Student: The target is a bacterial protein from family 4 of the glycosyl hydrolases (alpha-galactosidases/6-phospho-beta-glucosidases).

Target sequence: MNKITFMGAGSTVFVRNVLGDCMCTQSLRDWEFALYDIDPVRLQESFEIISAMNRTKGGHGKVTAYLGVENRKEALRGGPIRNQRHPSGPL

Starting antibody Fv, with heavy (H:) and light (L:) chains each numbered sequentially: VH: EVQLVESGGGLVQPGGSLRLSCAASGFTFDIYEMHWVRKAPGKGLEWVARIDPSDGDTRYADSVKGRFTISADTSKNTAYLQMNSLRAEDTAVYYCSRSNPVLNGALDYWGQGTLVTVSS VL: DIQMTQSPSSLSASVGDRVTITCRASQDVRDYFAWYQEKPGKAPKLLIYSATLLQSGVPSRFSGSRSGTDFTLTISSLQPEDFATYYCQQSRSEPWTFGQGTKVEIK

Folding the sequences together gives this model.
């Protein structure tokens, strides 16, 4: 899955404007939209706002969140799947 | 205020079936993963299953694979656990819980639990 | 699977004591790690998320720390309401796993 990551996602105005454009663009709207911050309160607010926007625009994308300095590299890369197993099928 | 309310527990014979429900309110249901966690008498907590309501992706503990099915109905803000081929070792209090990706997957809200007893 | 090993399995302490509970993960879980409190007849309650961060509404006498795969829950001054069983849990890799629990008894 293609991915775009927003560092410092607590700035919801900037993130909303850019992601809103992505969600209105057919080639980008089904991407993973990753939000990163070190502040859990600001990250929670952005996560809920951006997730609501994704739903309003058709729900094509996946909104993800990454908290803390240790997870910065994963936020910028393909990000951890919550399990280390293959993405399809039960294990 | 976030609330999770389990129902559907009861007494059932070995080999029987039971369906648990978890009614959620106070949050946007489809953006959080829903989990079932159980606590058997004299035992600790055991993760059972989870579902991502946004795409229907599921995962199960090995102890329940092939017997239990987790599902969600986003129009009703409800997750379900269908339990088939029940065994005595499935006797437990079953909790539903929400994981929060903002908190690195922590289970930030739990229901009060529903008791399942599997006995002759 | 990632095993979570708690120590001790149980302990007794007096009100006001400093209590330390440890949990070791069998593999690296980064900060995908939480502590929960379970009281008899009640659902578990999240205390610490991301290994070190205090959940809203949890008293500041609770704290978490991490060194590699070793995690510690500390209660700086034990209160009567802290009688409970405490569980660690990793959320890095499915299946998600809990420690076996630590029962804290108040003398």
């Amino acid at each position: 899955m293609n991915k775009i990551t927003f560092m410092g996602a607590g700035s919801t105005v900037f993130v909303r404007n850019v992601l809103g454009d992505c969600m209105c663009t057919q080639s980008l709207r089904d991407w993973e939209f990753a939000l990163y911050d070190i502040d859990p309160v600001r990250l929670q607010e952005s996560f809920e706002i951006i997730s609501a926007m994704n739903r309003t625009k058709g729900g094509h994308g996946k909104v993800t969140a990454y908290l803390g300095v240790e997870n910065r590299k994963e936020a910028l890369r393909g990000g951890p799947i919550r399990n280390q197993r293959h993405p399809s099928g039960p294990l | 205020e976030v609330q999770l309310v389990e129902s559907g527990g009861g007494l059932v014979q070995p080999g029987g079936s039971l369906r648990l429900s978890c009614a959620a309110s106070g949050f946007t249901f489809d953006i959080y993963e829903m989990h079932w966690v159980r606590k058997a008498p004299g035992k600790g907590l055991e993760w059972v299953a989870r579902i991502d309501p946004s795409d229907g992706d599921t995962r199960y503990a090995d102890s329940v694979k092939g017997r239990f099915t987790i599902s969600a109905d986003t129009s009703k803000n409800t997750a379900y656990l269908q339990m088939n081929s029940l065994r005595a070792e499935d006797t437990a209090v079953y909790y539903c819980s929400r994981s929060n990706p903002v908190l690195n997957g922590a289970l930030d809200y739990w229901g009060q639990g529903t008791l399942v007893t599997v006995s002759s | 699977d990632i095993q979570m090993t708690q120590s001790p399995s149980s302990l007794s302490a007096s009100v006001g004591d400093r209590v330390t509970i440890t949990c070791r993960a069998s593999q690296d879980v980064r900060d995908y790690f939480a502590w929960y409190q379970e009281k008899p007849g009640k659902a578990p309650k999240l205390l610490i998320y991301s290994a070190t961060l205090l959940q809203s509404g949890v008293p500041s006498r609770f704290s978490g720390s991490r060194s590699g795969t070793d995690f510690t829950l500390t209660i700086s001054s034990l209160q009567p309401e802290d009688f409970a069983t405490y569980y660690c849990q990793q959320s890095r890799s499915e299946p998600w796993t809990f420690g076996q629990g630590t029962k804290v008894e108040i003398k």

Tutor: All structures and binding outcomes here are computed predictions, not laboratory measurements.

Student: The first round changes N to D at position H:104 and E to P at position L:94. H:N104 grazes target L67 and N71, while L:E94 has no lasting contact. What happens?

Tutor: The design ranks far worse and cannot be placed reliably on the target. Added charge or a stiffened loop could be responsible.

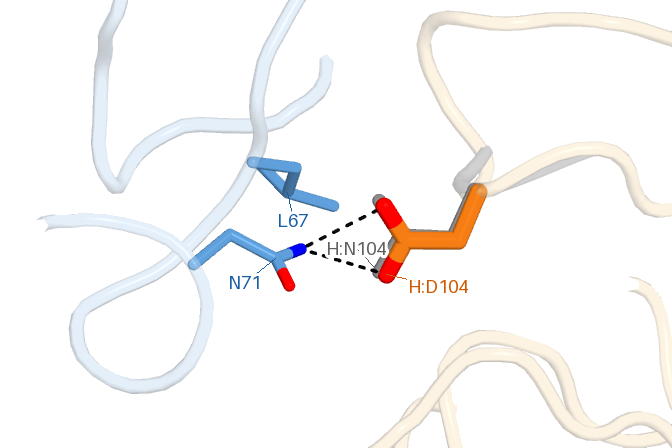
N to D at position H:104 near target L67 and N71, with the old side chain gray, the new orange and target residues blue. These views use one predicted model apiece and draw its polar contacts as dashes; the text goes by what most predictions agree on, which may be fewer bonds.

Student: What about N to Y at position H:104, with R to Y at position H:50, which has no regular target partner?

Tutor: The predicted effect is strongly negative, leaving the binding geometry uncertain. Tyrosine may crowd position H:104, but either replacement could be at fault.

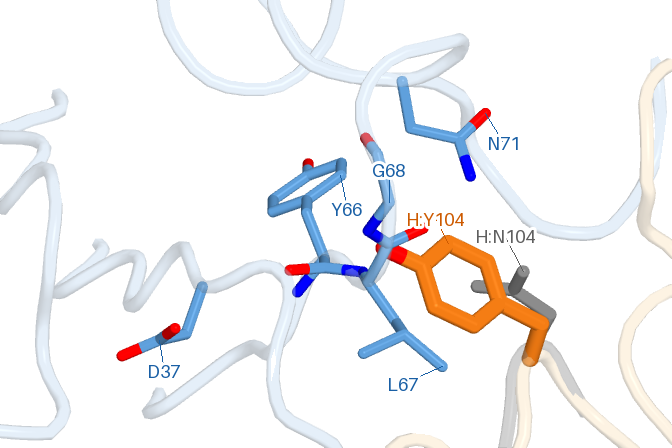
N to Y at position H:104, overlaid on the parent pose, with target D37, Y66, L67, G68 and N71.

Student: And E to Y at position L:94, alone?

Tutor: The ranking is essentially unchanged, so the parent sequence stays. Tyrosine finds no lasting contact either, although the pose shifts and L:R30 gains a hydrogen bond to the backbone of target E70.

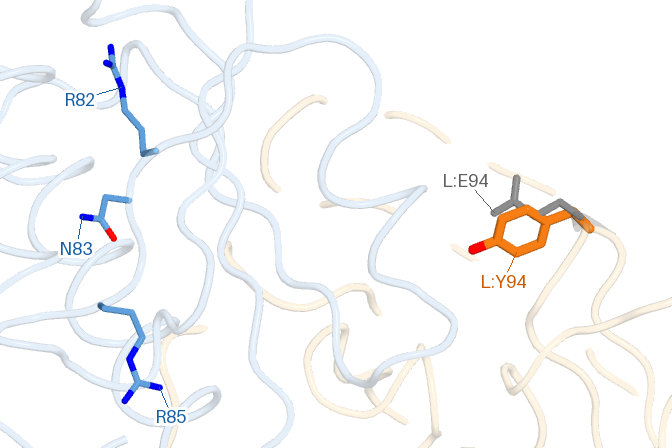
E to Y at position L:94, with target R82, N83 and R85.

Student: Next come R to Q at position L:30 and Y to W at framework position L:49. The arginine lies against target E70 and forms a salt bridge with E74; the tyrosine rests on target P40.

Tutor: The modelled interface deteriorates sharply, with no dependable pose. Removing a positive charge beside glutamates may hurt, as may the larger ring.

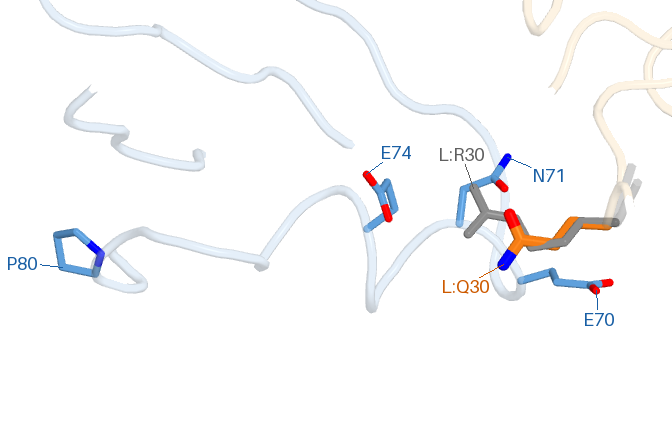
R to Q at position L:30, with target E70, N71, E74 and P80.

Student: How about I to F at position H:31, in CDR-H1? The isoleucine sits against target F47 and S51.

Tutor: That ranks better and becomes the parent sequence. H:F31 contacts target S51 and A52, so its broad ring probably covers these small helical residues more effectively.

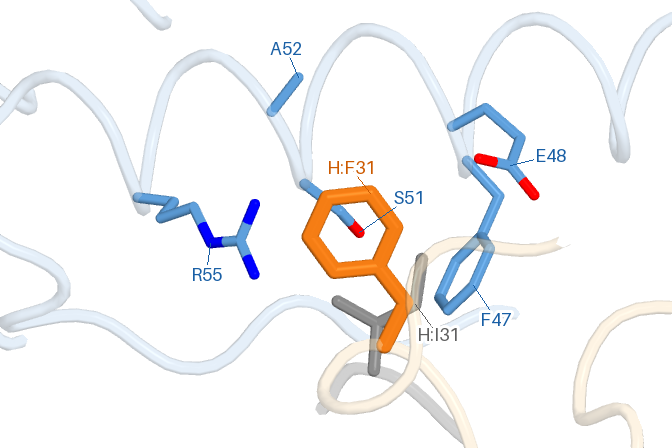
I to F at position H:31, with target F47, E48, S51, A52 and R55.

Student: Then F to L at position H:31, with Y to G at position L:32, whose ring leans on target N71?

Tutor: The pair is predicted to destabilize the complex greatly. Leucine touches target F47 and S51, as isoleucine did, and glycine loses the contact. L:D31 gains a backbone hydrogen bond with target E70, but that seems little compensation for losing both rings.

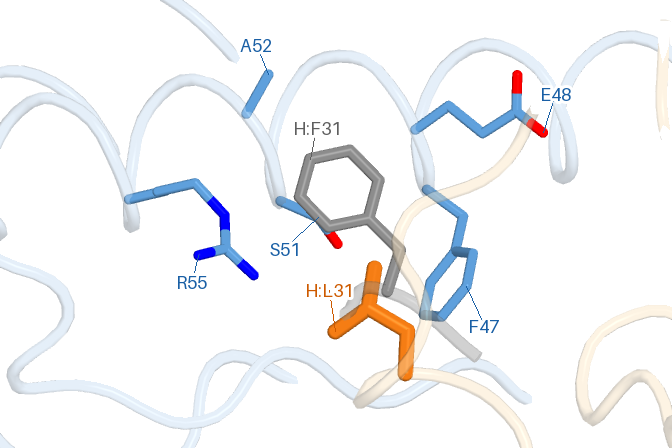
F to L at position H:31, with target F47, E48, S51, A52 and R55.

Student: In CDR-H3, take P to I at position H:101 and V to I at position H:102. Both residues meet target F47, and the valine also touches P40, L43 and Q44.

Tutor: This ranks far worse, and its placement is unresolved. Staying hydrophobic is apparently not enough: proline may shape the loop, and valine may already fill the space.

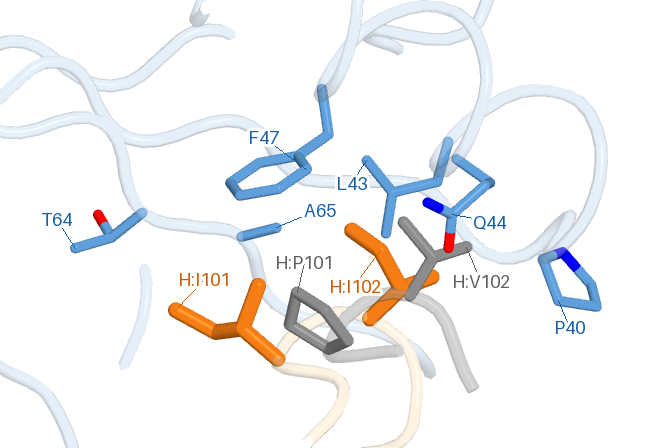
P to I at position H:101 and V to I at position H:102, with target P40, L43, Q44, F47, T64 and A65.

Student: What of Y to H at position L:49, over target P40, and S to E at position L:50, which brushes target L67?

Tutor: The predicted effect is heavily negative, with no trustworthy arrangement. A smaller, polar ring may cover proline poorly, and a charge may be unwelcome beside leucine.

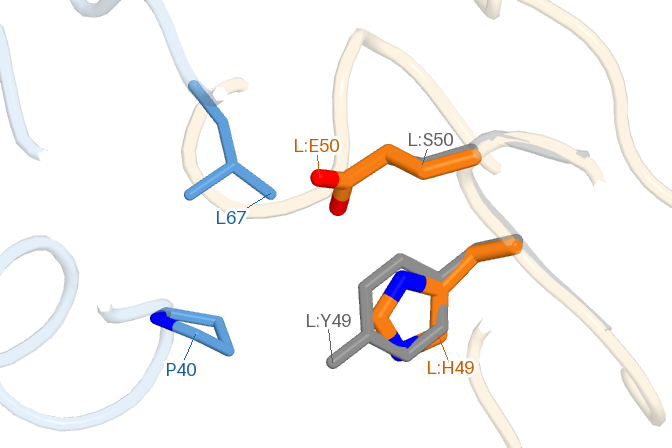
Y to H at position L:49 and S to E at position L:50, overlaid on the parent pose, with target P40 and L67.

Student: Now F to I at position H:31, giving up the ring on target S51 and A52, and Y to H at position H:32. That tyrosine lies on target F47 and hydrogen-bonds to Q44 and E48.

Tutor: It ranks worse. Isoleucine returns to target F47 and S51, while histidine only skims F47 and makes neither hydrogen bond, probably for lack of reach. Undoing the earlier gain at H:31 may also contribute.

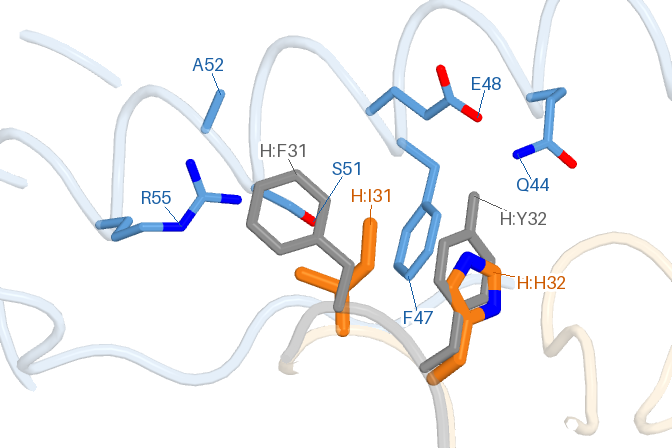
F to I at position H:31 and Y to H at position H:32, with target Q44, F47, E48, S51, A52 and R55.

Student: Suppose we change V to Y at position H:102, among target P40, L43, Q44 and F47, and S to R at position L:50, beside target L67?

Tutor: The modelled interface deteriorates badly, and no clear pose emerges. Both side chains grow considerably, so crowding is plausible.

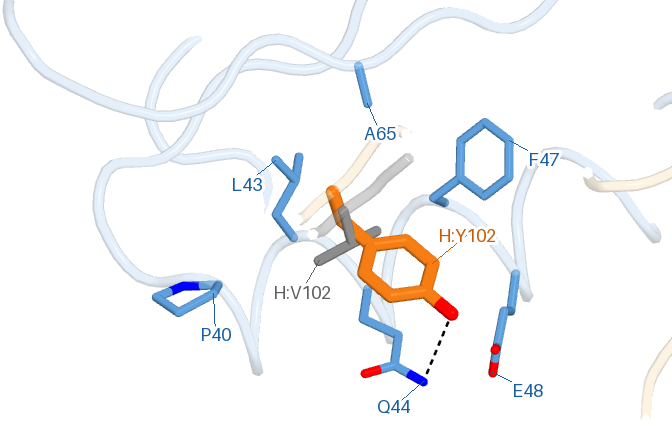
V to Y at position H:102, with target P40, L43, Q44, F47, E48 and A65.

Student: This round pairs F to L at position H:31 with R to Y at position L:30. The ring covers target S51 and A52; the arginine touches target E70, hydrogen-bonds to N71 and pairs with E74.

Tutor: The ranking falls a long way, and the docking is unreliable. Tyrosine cannot form the salt bridge, but the lost phenylalanine may matter too.

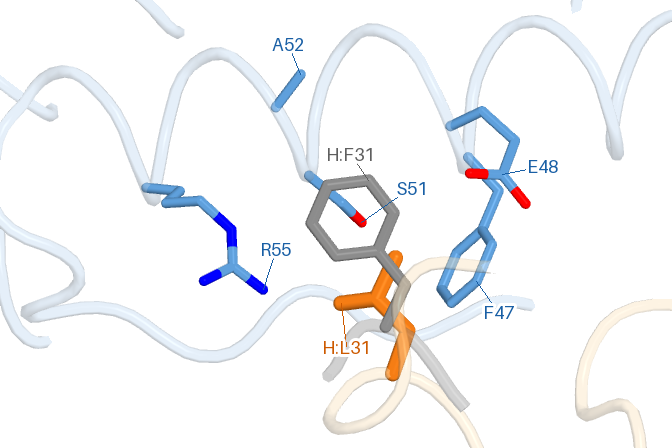
F to L at position H:31, with target F47, E48, S51, A52 and R55.

Student: And the same F to L at position H:31, with N to Q at position H:100, which hydrogen-bonds to target Q44?

Tutor: That is predicted to destabilize the complex severely, leaving its geometry unclear. A longer amide might overshoot its partner, though the accompanying leucine prevents a separate verdict.

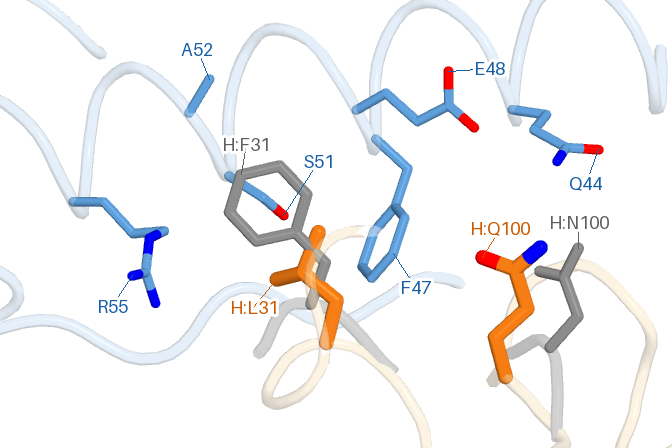
F to L at position H:31 and N to Q at position H:100, with target Q44, F47, E48, S51, A52 and R55.

Student: What about Y to P at position H:32 and P to T at position H:101? Both touch target F47, and the tyrosine bonds to Q44 and E48.

Tutor: The result ranks far worse, without a credible pose. Proline cannot supply tyrosine's hydrogen bonds, and both loops may change shape.

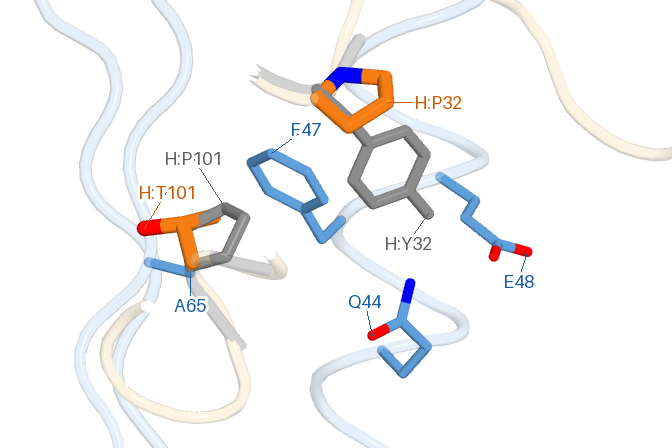
Y to P at position H:32 and P to T at position H:101, with target Q44, F47, E48 and A65.

Student: Next are T to E at position H:28 and D to N at position L:31. The threonine grazes target E48 and R55; the aspartate hydrogen-bonds to target N71, close to the like-charged E70.

Tutor: The modelled interface improves, and both replacements join the parent sequence. H:E28 forms a salt bridge with target R55. L:N31 keeps the bond to target N71, and now touches and hydrogen-bonds to E70. Elsewhere, H:F31 gains contact with target E48, while L:D28 and L:R30 draw away from E70. Added attraction and relieved repulsion could both contribute.

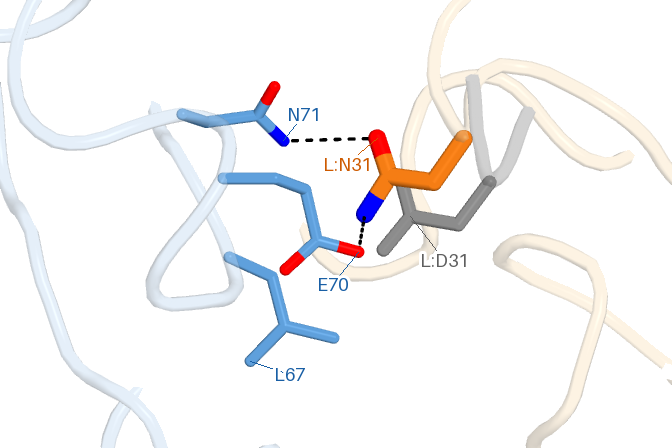
D to N at position L:31, with target L67, E70 and N71.

Student: Then E to K at position H:33, lightly touching target K62, and N to T at position H:104, lightly touching target L67 and N71?

Tutor: The predicted effect is positive, and both are kept. H:K33 has no lasting contact, and H:T104 touches the same residues just as faintly. L:N31 gains a hydrogen bond to the backbone of target L67, perhaps through a small rearrangement, but the new side chains' own contacts do not explain the gain.

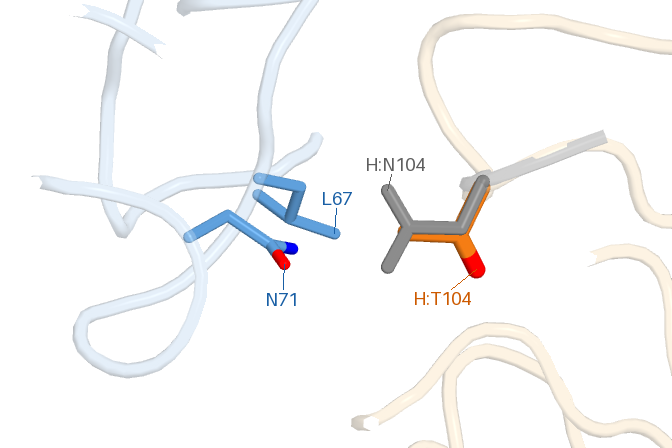
N to T at position H:104, with target L67 and N71.

Student: Which design is best overall?

Tutor: This last one, carrying H:E28, H:F31, H:K33, H:T104 and L:N31. It ranks far better than the start, with a confidently predicted interface.

Final sequence: VH: EVQLVESGGGLVQPGGSLRLSCAASGFEFDFYKMHWVRKAPGKGLEWVARIDPSDGDTRYADSVKGRFTISADTSKNTAYLQMNSLRAEDTAVYYCSRSNPVLTGALDYWGQGTLVTVSS VL: DIQMTQSPSSLSASVGDRVTITCRASQDVRNYFAWYQEKPGKAPKLLIYSATLLQSGVPSRFSGSRSGTDFTLTISSLQPEDFATYYCQQSRSEPWTFGQGTKVEIK

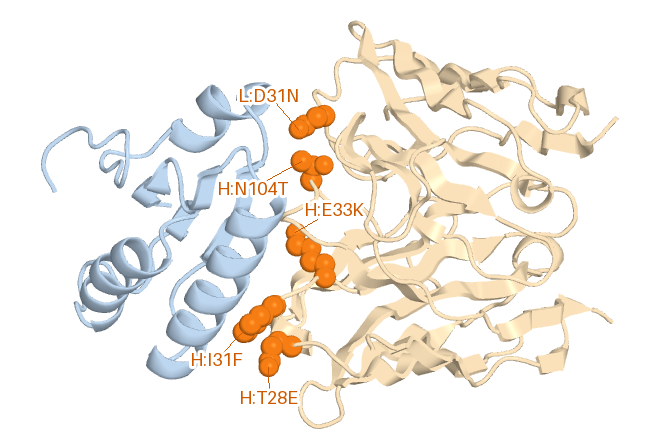
The final complex, with the target pale blue, the binder pale orange and side chains differing from the start as orange spheres.

Student: So what does this target want from a binder?

Tutor: The predictions favor close packing around target F47, with complementary polar groups nearby. An aromatic ring suits H:31, the only gain isolated by a single replacement; it ends up spanning target F47, E48, S51, A52 and R55. Compact H:P101 and H:V102 also meet F47, H:Y32 bonds to target Q44 and E48, and H:N100 to Q44. Acidic H:E28 and H:D30 pair with target R55.

On the light chain, they favor a neutral amide at L:31 beside target L67, E70 and N71, arginine at L:30 by N71 and E74, and tyrosines at L:32 and L:49, against N71 and P40 respectively.

They disfavor extra bulk at H:102, long charged side chains at L:50, aspartate or tyrosine at H:104, and losing the rings, the H:101 proline or the L:30 arginine. Most of these cautions come from paired replacements, so they remain tentative for any single position.